Interviewer: The target is the uncharacterized protein YmfJ from Bacillus subtilis.

Target sequence: MSVLENWDSWKNFLGDRLNYAQDKGMSQDTITDLATEIGSYLANEVESKNEQEKVLADLWSVASKDEQHAIANMMVKLVENNSTH

Starting minibinder: SYEKLIKYLDSLPDDEEFFSGSVGKTEEKLLALSIIFEFFGVLKEPILRRAIIRFVRRSIRKIRENYDENDPDTKNTLETARFILKELEKFDQ

All structures and binding changes here are computed predictions, unconfirmed by measurement.

What does the binder mutation I36M do?

Designer: I36, in helix 2, rests against target I31, L34 and A35. With methionine, predicted binding is weaker, so the starting design remains the reference. M36 reaches target A35, I38, W60 and M75, but binder K25 loses its hydrogen bonds to target S27 and T30, which may offset the longer reach.

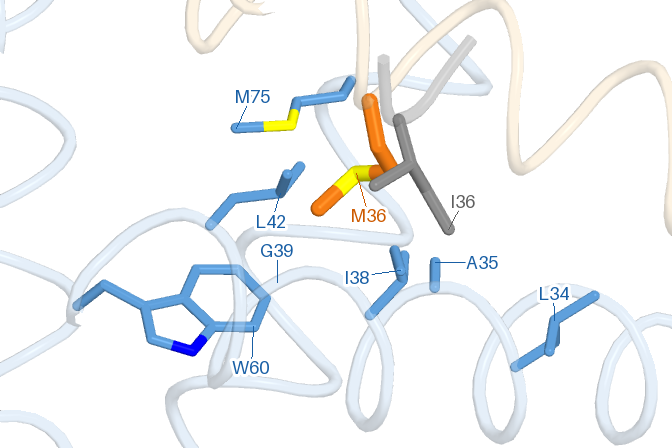
I36M near target A35, I38, W60 and M75, with the old side chain gray, the new one orange and target residues blue. These views use one predicted model apiece and draw its polar contacts as dashes; the text goes by what most predictions agree on, which may be fewer bonds.

Interviewer: What about K4R+Y8K+K62R?

Designer: In helix 1, K4 touches target Y41, while Y8 contacts target I38 and hydrogen-bonds to E37. K62, in helix 3, has no steady contact. The predicted effect is strongly negative, and the reference stays. No reliable pose emerges, so contacts cannot explain why.

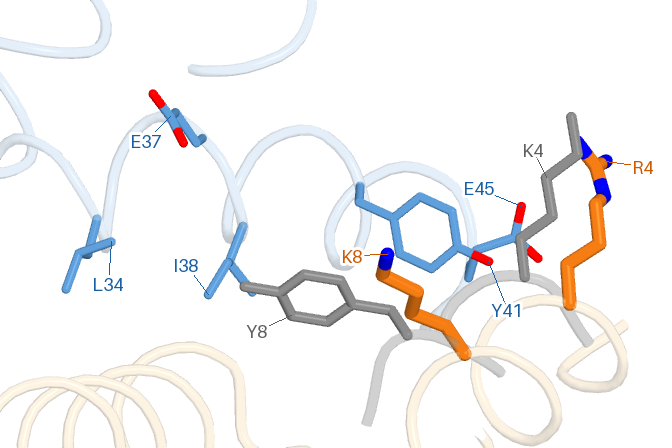
K4R+Y8K beside target E37, I38 and Y41.

Interviewer: And L88F?

Designer: L88, in helix 4, leans on target W10. The mutation is predicted to impair binding and is dropped. F88 meets target V3 instead, suggesting that the ring does not fit the leucine's place.

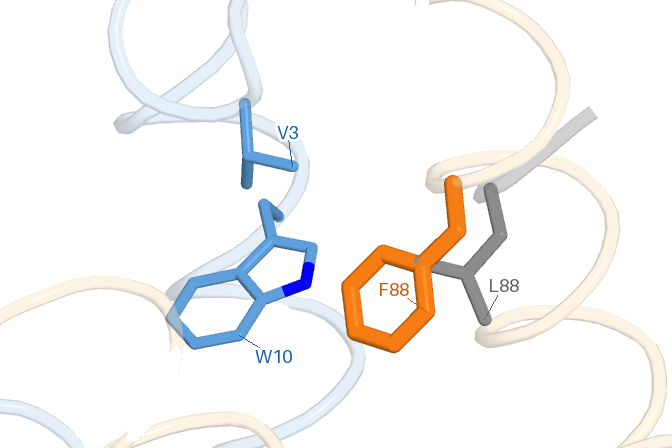
L88F with target V3 and W10.

Interviewer: How does L33W+F37I+K90H fare?

Designer: In helix 2, L33 touches target L34, and F37 touches target I38 and L42. K90, in helix 4, has no stable partner. The variant is computed to be highly unfavorable and is discarded. Its pose is uncertain, so disrupted hydrophobic packing is only a guess.

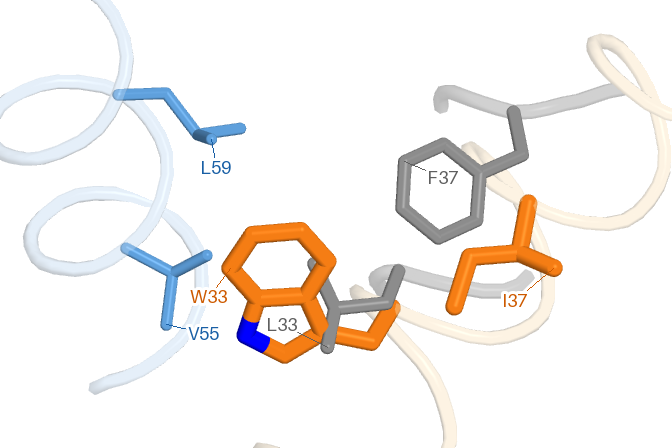
L33W+F37I near target V55 and L59, with the old binder overlaid on the new pose.

Interviewer: What happens with E27N+G41R+L48I?

Designer: E27, in helix 2, forms a salt bridge with target R17. Loop residue G41 grazes target E53, and L48, in helix 3, contacts target V46. Predicted binding is weaker, so the reference holds. R41 lies against target E53, but I48 loses its contact and N27 only brushes target A21. Losing the charge pair is a plausible cost, though it is not isolated.

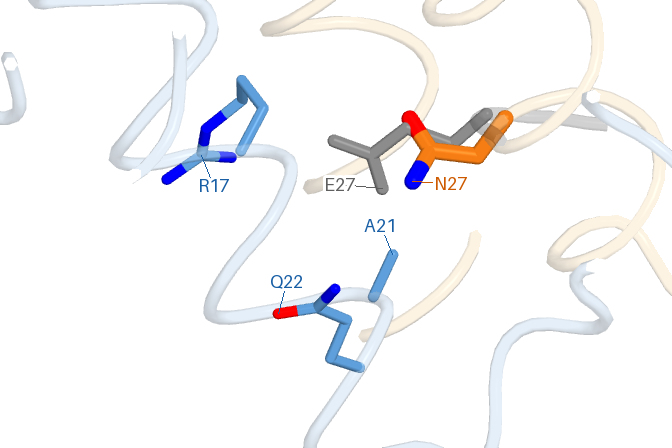
E27N with target R17, A21 and Q22.

Interviewer: What does L43F do?

Designer: This loop leucine just reaches target W10. The predicted effect is slightly positive, making this the new reference. F43 has no steady target contact here, so the contacts leave the gain unexplained.

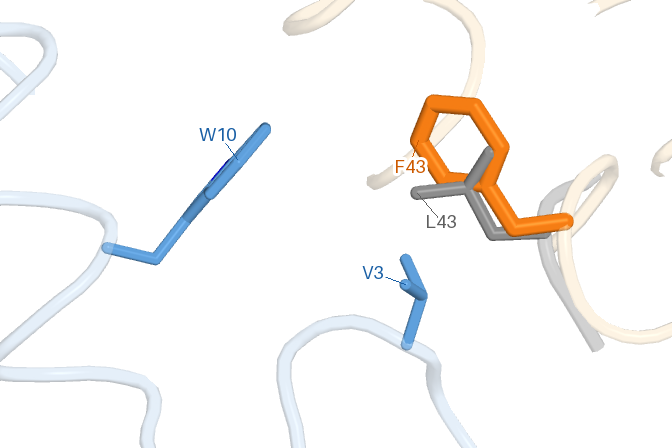
L43F near target V3 and W10.

Interviewer: And adding E38S+N76S?

Designer: E38, in helix 2, sits against target W7. N76, in helix 4, touches target Y20 and hydrogen-bonds through its backbone to target R17. The pair is predicted to improve binding, and both are kept. S38 hydrogen-bonds to target W10, S76 adds a side-chain bond to target R17, and binder E87 gains bonds to target S2. A small hydroxyl may suit the tryptophans better than a carboxylate, but either mutation could be responsible.

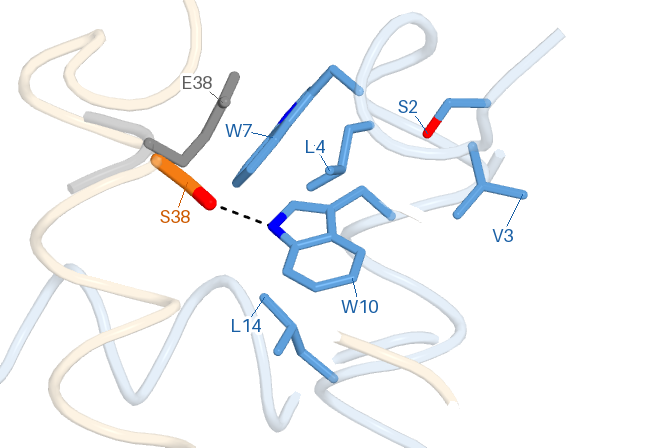
E38S among target S2, W7, W10 and L14.

Interviewer: What about K4R by itself?

Designer: K4 rests on target Y41. Predicted binding is essentially unchanged, so lysine stays. R4 keeps that contact and adds target E45, while binder Y2 and L5 lose hydrophobic contacts. The gains and losses may cancel.

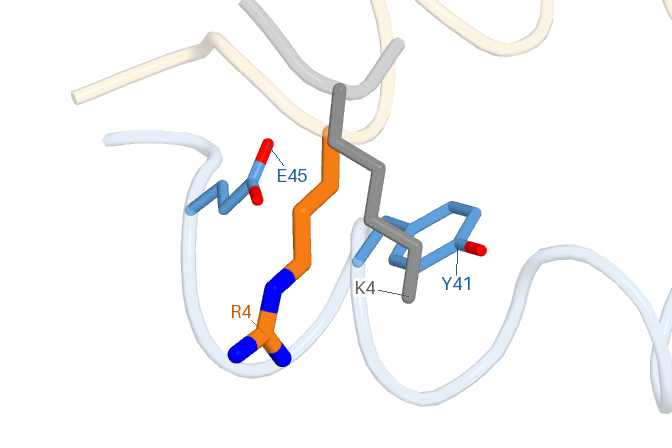
K4R beside target Y41 and E45.

Interviewer: How does Y8K+K25E+E45H compare?

Designer: Y8 engages target E37 and I38. K25, in helix 2, hydrogen-bonds to target S27 and T30, and the binder's loop residue E45 pairs with target K49. The predicted effect is probably negative, and none is kept. K8 forms a salt bridge with target E37, and H45 contacts target V46, E47 and K49. E25 scarcely reaches target S27, and binder G24 and E28 also lose hydrogen bonds, which may outweigh the gains.

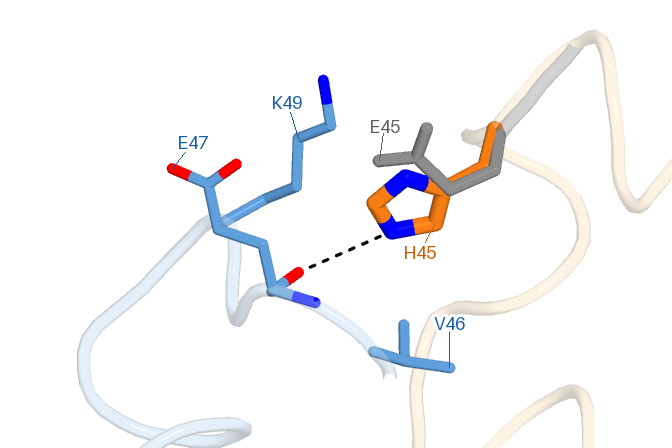
Binder E45H with target V46, E47 and K49.

Interviewer: And Y8K+T26V+I36M?

Designer: Y8 has those same partners, T26 in helix 2 has no steady one, and I36 touches target I31 and L34. This variant is predicted to bind more tightly and becomes the reference. K8 only skims target Y41, V26 still lacks a partner, and M36 again reaches target A35, I38, W60 and M75. Methionine made those contacts when it was unfavorable alone, so they cannot explain the gain by themselves. The surrounding sequence seems to matter.

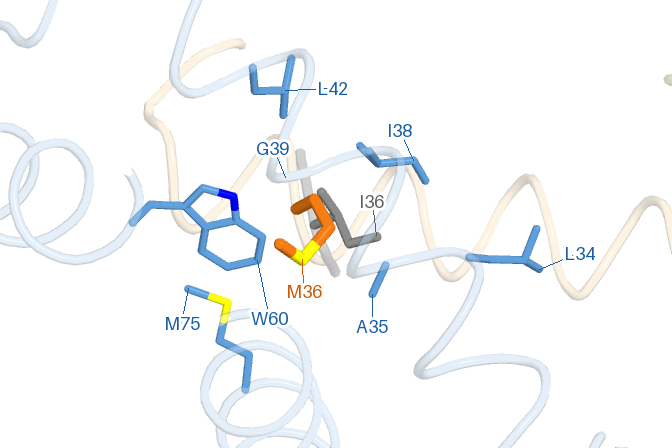
I36M among target A35, I38, W60 and M75.

Interviewer: What does E45H do alone?

Designer: Binder E45 still has its salt bridge to target K49. Predicted binding is slightly stronger with histidine, which is carried forward. H45 lies against target E47 and K49 and hydrogen-bonds to the E47 backbone. Removing a negative charge near that glutamate may also help repay the lost bridge.

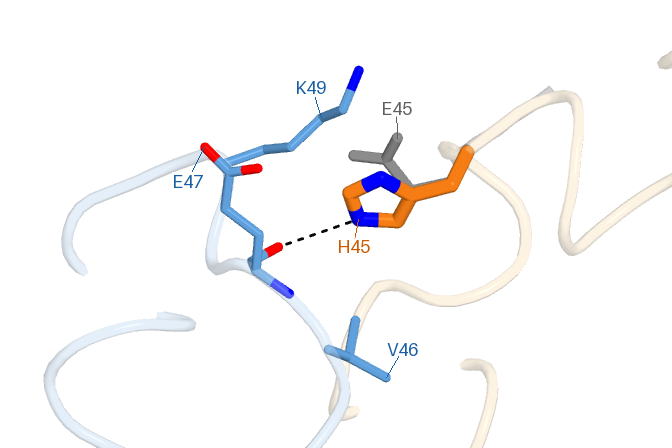
Binder E45H beside target V46, E47 and K49.

Interviewer: What about Y2K+F39I+E79Q?

Designer: Y2, in the opening loop, touches target E45 and V46 and bonds to the E47 backbone. F39, in helix 2, contacts target W7, M75 and L78. E79, in helix 4, forms a salt bridge with target R17. The combination is computed to be unfavorable and is set aside. K2 makes only a backbone bond to target E45, I39 touches target L56 and M75, and Q79 loses the bridge. Lost aromatic packing and lost charge pairing could both contribute.

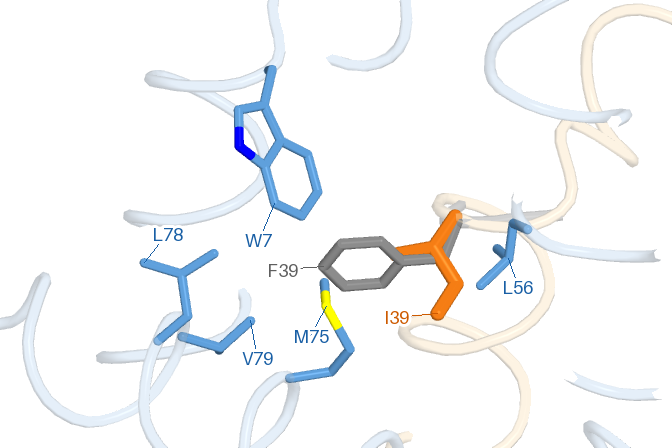
F39I among target W7, L56, M75 and L78.

Interviewer: How does M36Y+H45E fare?

Designer: M36 sits among target A35, I38, W60 and M75, and H45 against target E47 and K49. The variant is predicted to bind more weakly, leaving the reference intact. Y36 bonds to the target I31 backbone and touches L34, A72 and M75, giving up W60. Binder E45 regains its salt bridge. The rigid ring may fit less well than flexible methionine, though undoing histidine probably contributes too.

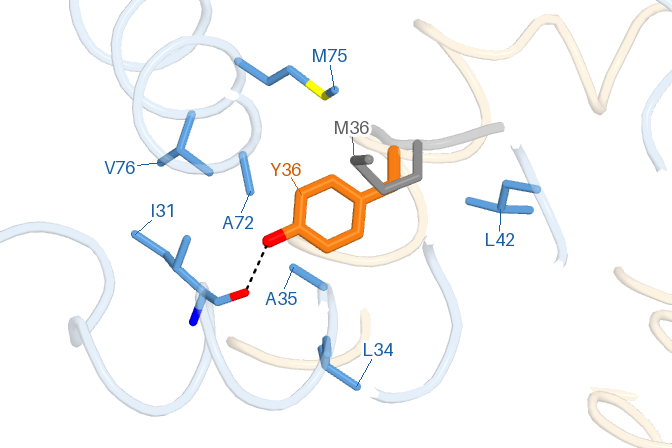
M36Y with target I31, L34, A72 and M75.

Interviewer: And F39V+F40H+H45Y?

Designer: F39 contacts target W7, M75 and L78, while its helix neighbor F40 contacts target G39, L42, A43, L56 and W60. H45 meets target E47 and K49. Predicted binding is far weaker, and all three are dropped. V39 trades target L78 for L56, H40 loses target W60, and Y45 adds a bond to the target S48 backbone. Shrinking one phenylalanine and making the other polar likely suits this hydrophobic patch poorly, although no mutation is isolated.

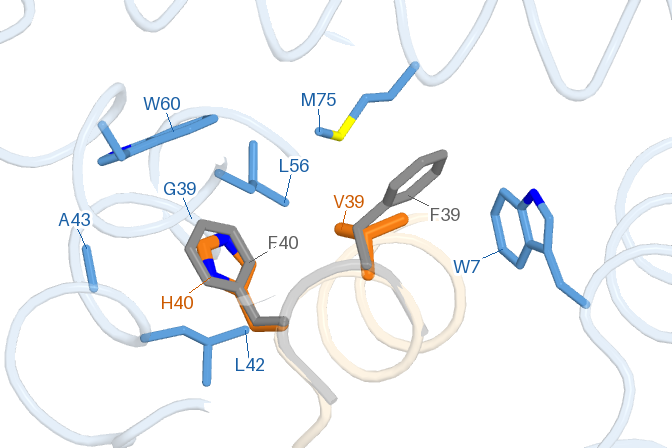
F39V+F40H among target W7, L42, L56, W60 and M75.

Interviewer: What happens with K8Y+S34F+F91L?

Designer: K8 grazes target Y41, S34 in helix 2 brushes target W10 and L14, and F91 in helix 4 touches target L4 and E5. The predicted effect is positive, and all three enter the reference. Y8 recovers its hydrogen bond to target E37 and lies against I38 and Y41. F34 rests on target W10, and L91 adds target S2. Fuller packing plausibly helps, but the credit cannot be divided.

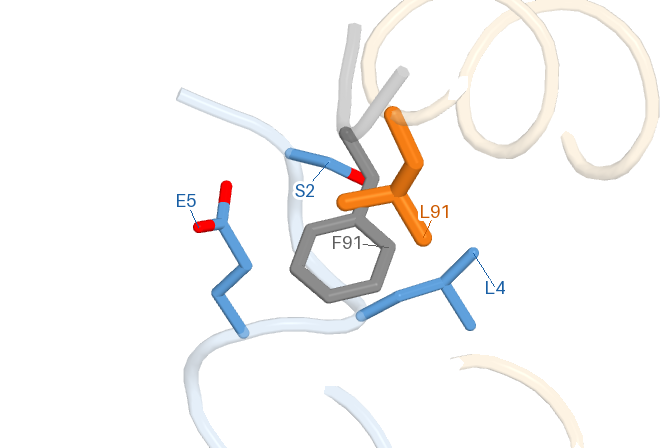
F91L beside target S2, L4 and E5.

Interviewer: Which design is best overall?

Designer: That one, with predicted binding far stronger than at the start and a confidently modelled interface. It carries T26V+S34F+I36M+E38S+L43F+E45H+N76S+F91L.

Final sequence: SYEKLIKYLDSLPDDEEFFSGSVGKVEEKLLALFIMFSFFGVFKHPILRRAIIRFVRRSIRKIRENYDENDPDTKSTLETARFILKELEKLDQ

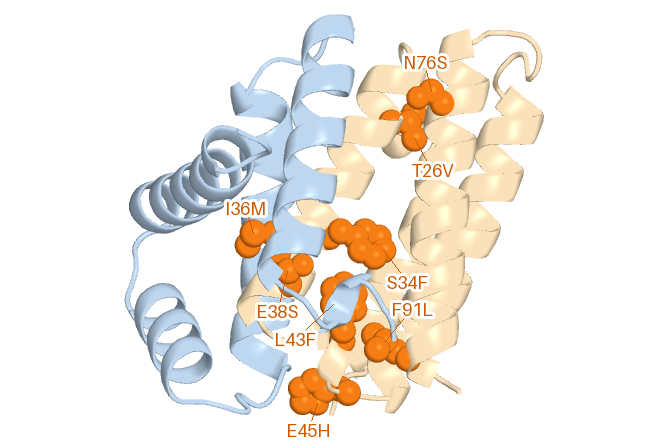
The final complex, with the target pale blue, the binder pale orange and side chains that differ from the start as orange spheres.

Interviewer: What does this target want from a binder?

Designer: The predictions favor a hydrophobic face on helix 2. Binder L33 and F37 cover target L34, I38 and L42, while binder I35, M36, F39 and F40 meet the surface around target W60 and M75. Methionine at 36 is favored only in combination. Target W10 takes aromatic F34 and small, polar S38, each introduced alongside other mutations.

Around that core, the favored design pairs Y8 with target E37 and Y41, H45 with the target loop around E47, and L88 and L91 with the target's N-terminal end. Target R17 receives a negative charge from E27 and hydrogen bonds from the hydroxyls of S76 and T80.

The predictions disfavor phenylalanine at binder position 88. They also disfavor combinations that reshape 33 and 37, shrink 39, make 40 polar, put tyrosine at 36 or neutralize the glutamates facing target R17.